User: The target is a HEAT repeat domain-containing protein from Micromonosporaceae: MLRNAQGDYARSLKLMRDKDPQLSEDGFHLLTLIAADHIDELIQEYRRDGPHRYWLLELIAGAGSPRAFDVLAEALDHEEESYRSRAEGGLRALDTKEARRLLFERGRRTR

The starting nanobody, numbered sequentially: QVKLEESGGGSVQAGGSLRLSCAASGHVYIGADMGWFRQVPGKEREGVARISRIGGITWYADSVRDRFTISQDNAKNTVYLQMNSLKLEDTAIYYCTLIYFGPEDPGKPEEVWGQGTQVTVSS

In silico complex, binder last:
């Protein structure tokens, strides 16, 4: 039986939202394994401003997908420093020309 | 509930190295960040380095980038800060921090701070 990639995402996201901390952590871990394949869904979920938004940002930042650039760039201006530092770390890890240019222009925090 | 215990501080000559450790006790969510801040007495504290627990995404202040490396051993709930090429201006109290965002994001994160460990760099 072939696993449906969309089904794996939906089940993992549902698990991450479980009230049991262990199950929630299991869901987060499962999502890290498939984040690159589901980057658009993760971005959509992040923009819904729902539960575990910070974990969603970490999944997006760690996916290694250039599609994450806009979300990470927006998070550089987030009111919470943790979001800003996660975004900076994610952009630095992408290491695309766009990401390097953005970080250089913002200066102080990246240099 | 969560407690942080730093170790590894001390005195070293400029150009030397130190390795700080911070062990967390209690339940540490996989989505928590751990990291380090430092403070020179009389000045504002500043962030030094941070690492995400599962993704391993790091962040460094510009003043320490390329000289300091943060790492973690999640089985021990411990983070480390390897400090190389130490300079006089690195002298400070170093605090381990843990930052956790609960499911009710975008609320303010819960922050836990260690007691601090002194690092002194001399010429």
């Amino acid at each position: 039986m072939l696993r449906n990639a969309q089904g794996d995402y939906a089940r993992s996201l549902k698990l991450m939202r479980d009230k049991d901390p262990q199950l929630s952590e299991d869901g987060f871990h499962l999502l890290t394994l498939i984040a690159a394949d589901h980057i658009d869904e993760l971005i959509q979920e992040y923009r819904r401003d729902g539960p575990h938004r910070y974990w969603l940002l970490e999944l997006i930042a760690g996916a290694g997908s250039p599609r994450a650039f806009d979300v990470l760039a927006e998070a550089l201006d987030h009111e919470e420093e943790s979001y800003r530092s996660r975004a900076e770390g994610g952009l630095r890890a992408l290491d695309t020309k766009e990401a390097r240019r953005l970080l250089f222009e913002r200066g102080r925090r990246t240099r | 509930q969560v407690k942080l215990e730093e170790s590894g501080g001390g005195s070293v000559q400029a150009g030397g190295s130190l390795r700080l450790s911070c062990a967390a006790s209690g339940h540490v969510y996989i989505g928590a960040d751990m990291g380090w801040f430092r403070q020179v007495p009389g000045k504002e504290r500043e962030g030094v380095a941070r690492i995400s627990r599962i993704g391993g995404i790091t962040w460094y202040a510009d003043s320490v980038r390329d000289r300091f490396t943060i790492s973690q051993d999640n089985a021990k709930n411990t983070v480390y800060l390897q400090m190389n090429s130490l300079k006089l201006e690195d002298t400070a109290i170093y605090y381990c921090t843990l930052i956790y965002f609960g499911p009710e994001d975008p609320g303010k994160p819960e922050e836990v701070w260690g007691q601090g460990t002194q690092v002194t760099v001399s010429s």

All structures and binding effects here are model predictions, so experiments might show something different.

Can I order F101P without worrying about losing binding?

Model: No, predicted binding drops. Phe101 in CDR3 rests against the target's Tyr54, Ser82 and Tyr83, and the mutant has no reliable pose. Proline probably cannot replace that aromatic surface, and it also constrains the backbone.

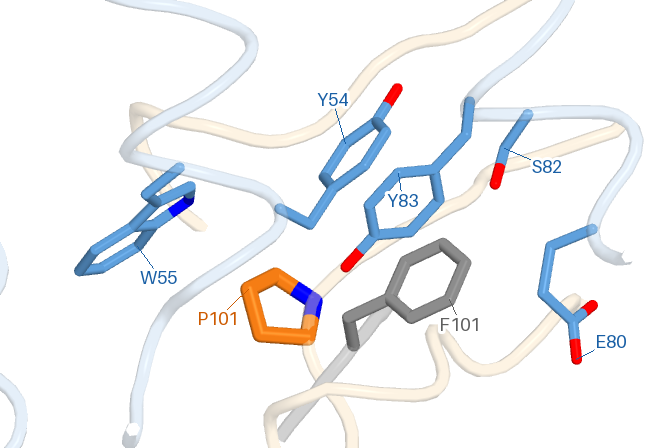
F101P near target Tyr54, Ser82 and Tyr83, with the old side chain gray, the new one orange and target residues blue. Here and below, any dashes link polar atoms that lie close in one sampled model; a bond that most other predictions lack is treated as absent in the text.

User: Tell me plainly whether G31D, I57V and P109K together help or harm binding.

Model: They harm predicted binding badly. Gly31 in CDR1 hydrogen-bonds through its backbone to target Trp55, Ile57 in CDR2 lies against target Ala61, Gly62 and Gly89, and Pro109 in CDR3 grazes target Glu80. No convincing complex emerges, and the mutations' effects cannot be separated.

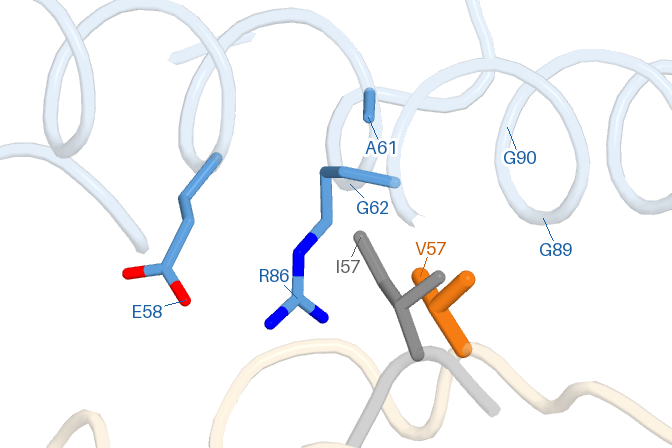
I57V near target Ala61, Gly62, Arg86 and Gly89.

User: Is complex formation favoured or disfavoured by I30T, G31Y and I54N?

Model: Disfavoured, the model predicts. Ile30 in CDR1 contacts target Glu25, while Ile54 in CDR2 covers target Phe28, His29 and Thr32. Losing hydrophobic surface or adding bulk at binder position 31 could be responsible, but the mutant's placement is too uncertain to tell.

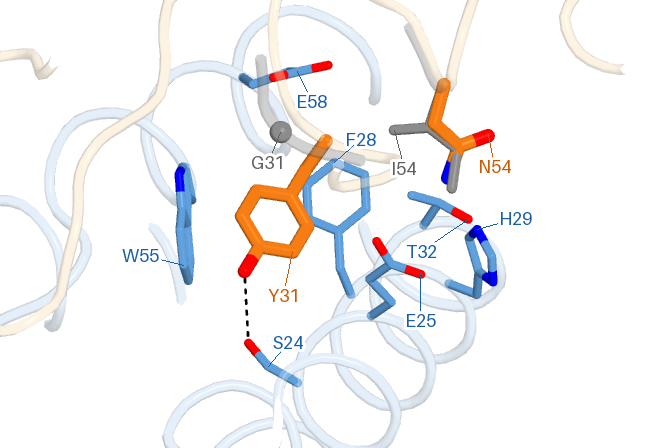
G31Y and I54N near target Phe28, His29, Thr32 and Trp55.

User: Do G31L, D105A and P109T undermine what the working design already does well?

Model: Yes, predicted binding falls sharply, with no dependable pose. Asp105 in CDR3 touches target Arg53 and hydrogen-bonds to the backbone of target Tyr54, a bond alanine's side chain cannot make. Leucine may also crowd target Trp55, though no single mutation can be blamed.

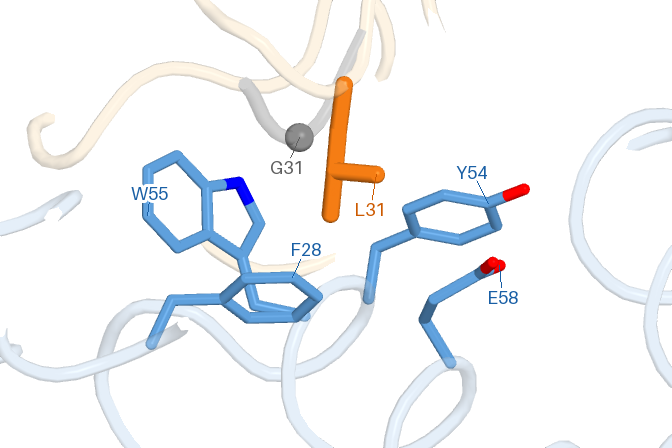
G31L near target Phe28, Tyr54, Trp55 and Glu58.

User: Evaluate the effect of Y29V, G55Y and K108Y on affinity.

Model: Predicted affinity decreases. In CDR1, Val29 keeps tyrosine's contact with target Glu25 but loses Pro21. In CDR2, the new Tyr55 reaches target Thr32, Glu58, Leu59 and Gly62, while Tyr108 in CDR3 finds no stable partner. The binder shifts, separating its Asp33 from target Tyr54 and its Phe101 from target Tyr83, which may outweigh the gains.

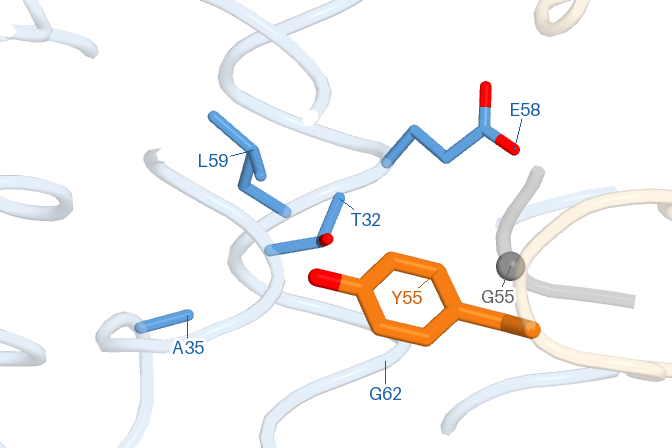
G55Y near target Thr32, Glu58, Leu59 and Gly62.

User: Can I order G31A, R50K and S52A without risking binding?

Model: Yes, binding is predicted to improve, and this mutant becomes the working design. Ala31 nestles against target Phe28 and Trp55, where glycine offered a backbone hydrogen bond. In CDR2, Lys50 preserves arginine's salt bridge to target Glu81 and hydrogen bond to Ser85, while Ala52 gives up serine's bond to target Glu58. A methyl group against aromatic rings plausibly helps, but the credit belongs to the set.

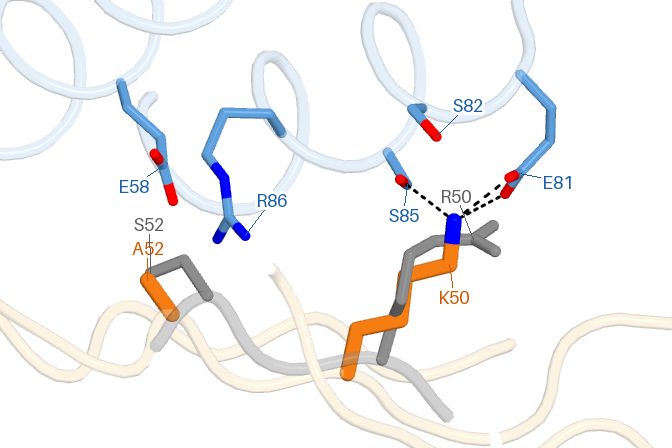
R50K and S52A near target Glu58, Glu81, Ser85 and Arg86.

User: Plainly, does A52R help or harm?

Model: It greatly harms predicted binding, leaving no credible pose. Ala52 only brushes target Glu58 and Arg86. Arginine could in principle pair with the glutamate, but it probably lacks room and may be repelled by Arg86.

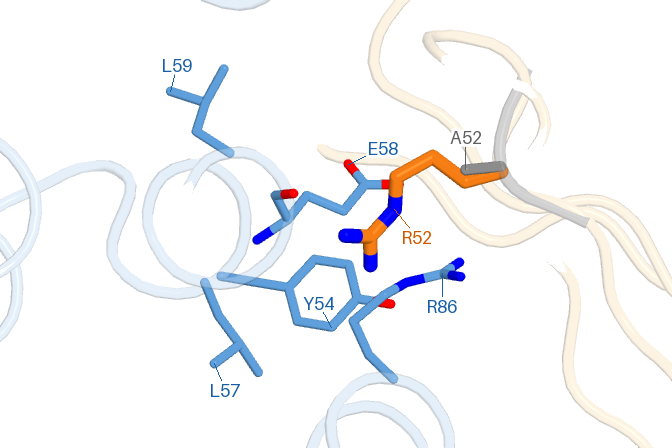
A52R laid onto the earlier design's pose, near target Tyr54, Glu58 and Arg86.

User: Do A31G, I99L and P109E favour or disfavour the complex?

Model: They strongly disfavour it in the prediction, and no settled pose remains. Glycine removes the methyl group touching target Phe28 and Trp55. In CDR3, Ile99 and Pro109 only skim target Ser82 and Glu80, though a new glutamate could repel the latter. Any of these changes might contribute.

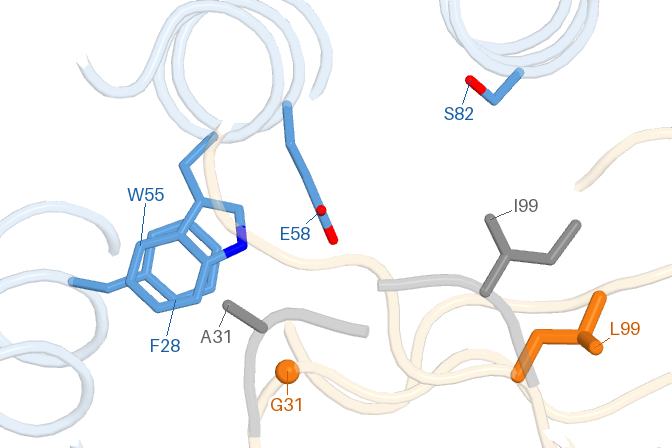
A31G and I99L near target Phe28, Trp55 and Ser82.

User: Does D105N undermine the working design?

Model: No, it builds on it, with better predicted binding, and is carried forward. Asp105 touches target Arg53 and hydrogen-bonds to target Tyr54 and Tyr83, whereas Asn105 makes no lasting contact. The binder's Pro106 now meets target Pro51. The loop may settle better without the charge, but the contacts alone don't explain the gain.

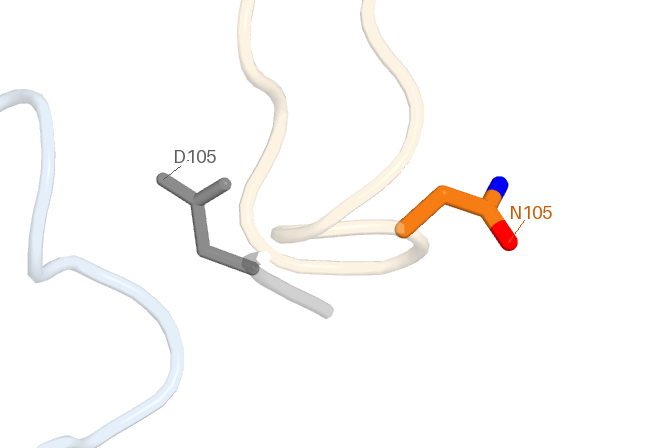
D105N, with the old binder laid onto the new pose and no target residue close enough to draw.

User: How does I57L affect affinity?

Model: Predicted affinity increases, so Leu57 joins the working design. It retains the backbone hydrogen bond to target Arg86 and lies against Ala61, Gly89 and Gly90, where isoleucine lay against Arg86 and Gly89. Such small target residues leave exposed helix surface, which leucine's more distant branch point seems to cover better.

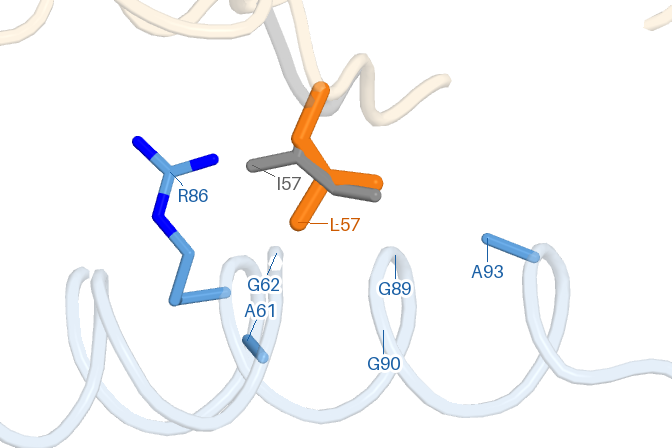
I57L near target Ala61, Arg86, Gly89 and Gly90.

User: Can I order D33W without worrying about binding?

Model: No, expect a large drop. Asp33 in CDR1 forms a salt bridge with target Arg86, despite nearby Glu58. Tryptophan still hydrogen-bonds to target Tyr54 and reaches Ser82 and Ser85, but the bridge disappears and the binder shifts, pulling its Ala31 off target Phe28. Both lost charge and added bulk probably matter.

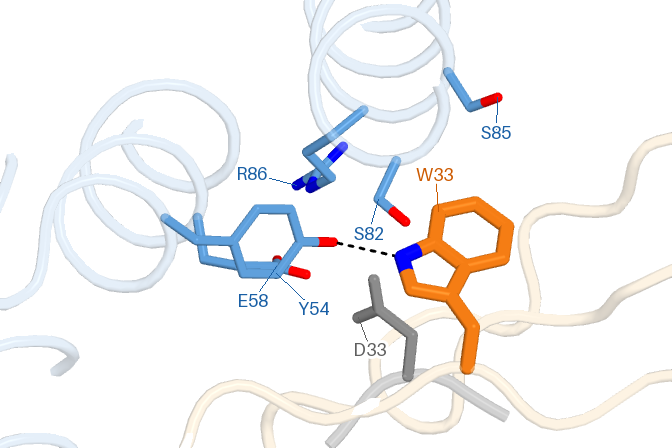
D33W near target Tyr54, Ser82, Ser85 and Arg86.

User: Tell me whether Y29F, L57I and T58S help or harm.

Model: They harm predicted binding. Phe29 has less contact with target Glu25 than tyrosine does, and Ile57 loses target Ala61 and Gly90. Ser58 in CDR2, like threonine, hardly reaches target Gly89. The result fits the earlier preference for Leu57, although the other mutations may contribute.

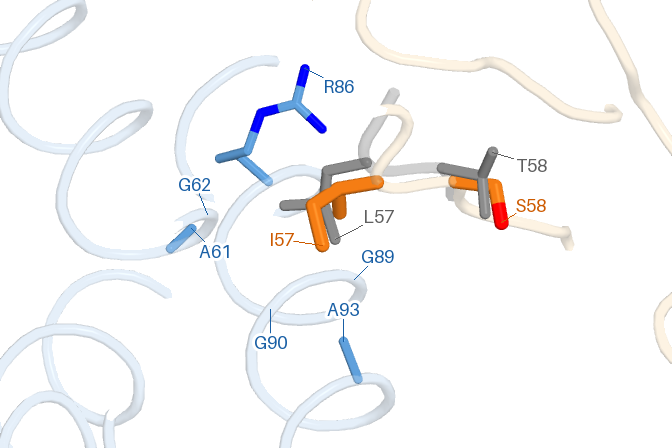
L57I and T58S near target Ala61, Gly89 and Gly90.

User: Is the complex favoured or disfavoured by Y29N, K50N and I54H?

Model: Favoured, by prediction, and the working design takes all three. Asn29 keeps target Glu25 and adds Trp55. Asn50 gives up the salt bridge to target Glu81 but hydrogen-bonds to Ser85 and Arg86. His54 touches target Phe28 as well as Thr32, which isoleucine already reached. The binder's His27 also gains a hydrogen bond to target Glu25, and its framework Phe37 meets Glu81. Which mutation matters most is unresolved.

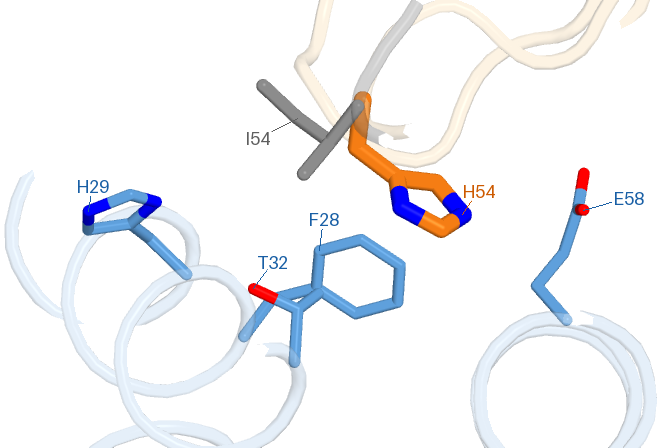
I54H near target Phe28, His29 and Thr32.

User: Do L57Y, F101S and P103I undermine the working design's strengths?

Model: Yes, severely, according to the model, which cannot place the mutant with confidence. Tyrosine may be too large for Leu57's niche, serine removes the ring lying against target Tyr54 and Tyr83, and isoleucine replaces a rigid CDR3 proline that meets target Pro51 and His52. Their individual costs are unknown.

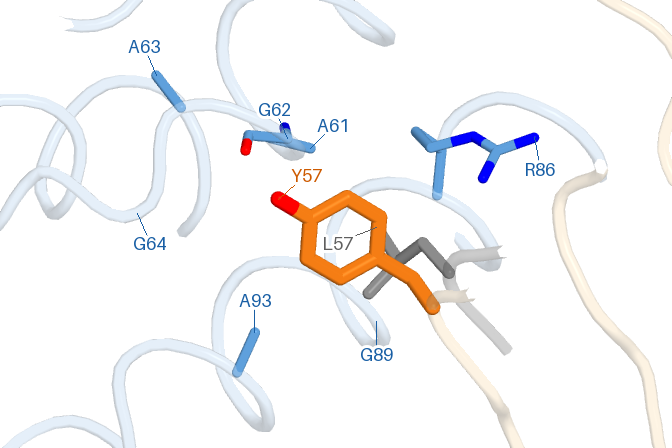
L57Y near target Ala61, Gly62, Arg86 and Gly89.

User: Evaluate what H27Y does to affinity.

Model: Computed affinity decreases. Like histidine, Tyr27 in CDR1 touches and hydrogen-bonds to target Glu25, but the binder's Ile30 loses contact with target His29. The larger ring may nudge the loop, though the contacts offer only a partial explanation.

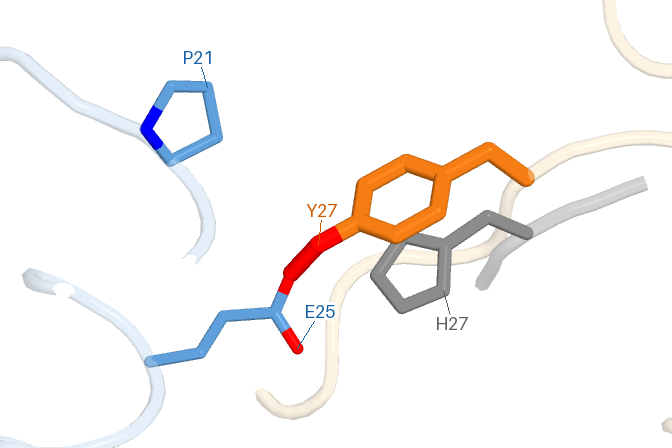
H27Y near target Pro21 and Glu25.

User: Can I order G107E without losing binding?

Model: Yes, predicted binding holds steady, though the working design keeps Gly107. This CDR3 glycine only grazes target Arg53 and Glu80, while glutamate sits near the like charges of target Asp49 and Glu79. The binder's Pro103 gains a backbone hydrogen bond to target His52, but it and Pro106 lose target Pro51. Gains and losses appear to cancel.

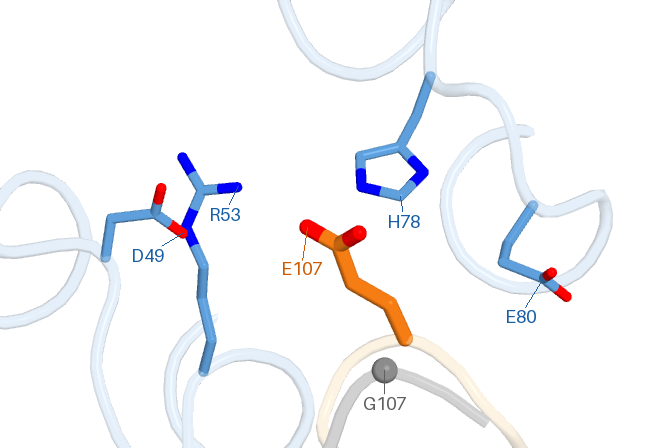
G107E near target Asp49, Arg53 and Glu80.

User: In plain terms, do A31G, H54I and L57V help or harm?

Model: They harm predicted binding greatly, and no trustworthy pose results. The mutant loses the methyl against target Phe28 and Trp55, replaces the ring against Phe28 and Thr32, and shortens the side chain over Ala61, Gly89 and Gly90. Weaker packing across these sites is a plausible cause.

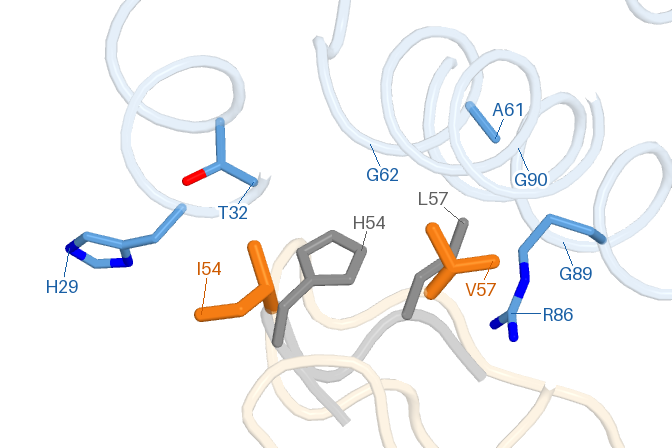
L57V and H54I near target Thr32, Ala61, Gly89 and Gly90.

User: Does A52W favour or disfavour complex formation?

Model: The model strongly disfavours it and finds no reliable binding mode. Tryptophan probably cannot fit where alanine sits beside target Glu58 and Arg86. Arginine fares similarly despite its different chemistry, which points to size as the problem.

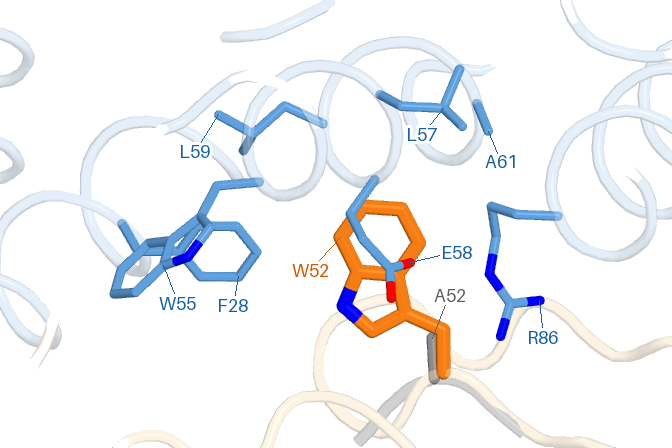
A52W laid onto the earlier design's pose, near target Trp55, Glu58 and Arg86.

User: Which design is best overall, and what does this target want from a binder?

Model: The best carries Y29N, G31A, R50N, S52A, I54H, I57L and D105N. It has a confidently modelled interface and far better predicted binding than the start.

Its sequence is: QVKLEESGGGSVQAGGSLRLSCAASGHVNIAADMGWFRQVPGKEREGVANIARHGGLTWYADSVRDRFTISQDNAKNTVYLQMNSLKLEDTAIYYCTLIYFGPENPGKPEEVWGQGTQVTVSS

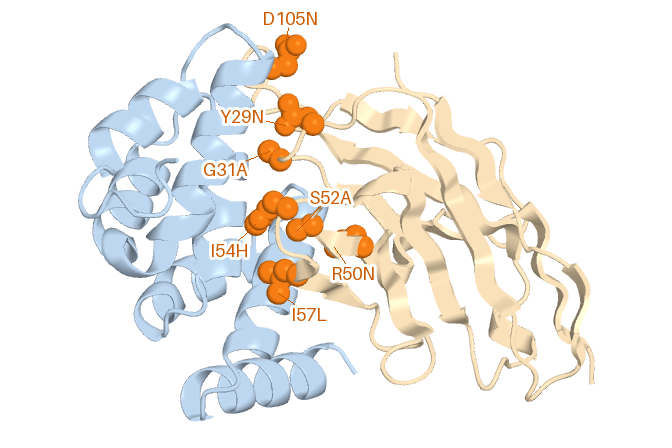
The final complex, with the target pale blue, the binder pale orange and side chains that differ from the start as orange spheres.

Single mutations give the clearest guidance. The predictions favour an aromatic Phe101 against target Tyr54 and Tyr83, an acidic Asp33 paired with target Arg86, and Leu57 over target Ala61, Gly89 and Gly90. They also favour a small residue at binder position 52, histidine over tyrosine at 27, and asparagine over aspartate at 105.

With support only from combined mutations, they favour Ala31 against target Phe28 and Trp55, Asn29 beside Glu25, Asn50 bonding to Ser85 and Arg86, and His54 against Phe28 and Thr32. The binder's Trp59 and Arg65 hold target Glu88, and its Tyr100 meets Trp55, though none of these is varied.

The predictions argue against bulk at binder positions 33 and 52, proline at 101 and, less certainly, anything larger than alanine at 31. Overall, they favour snug side chains that preserve the existing pose over large ones that add contacts but displace it.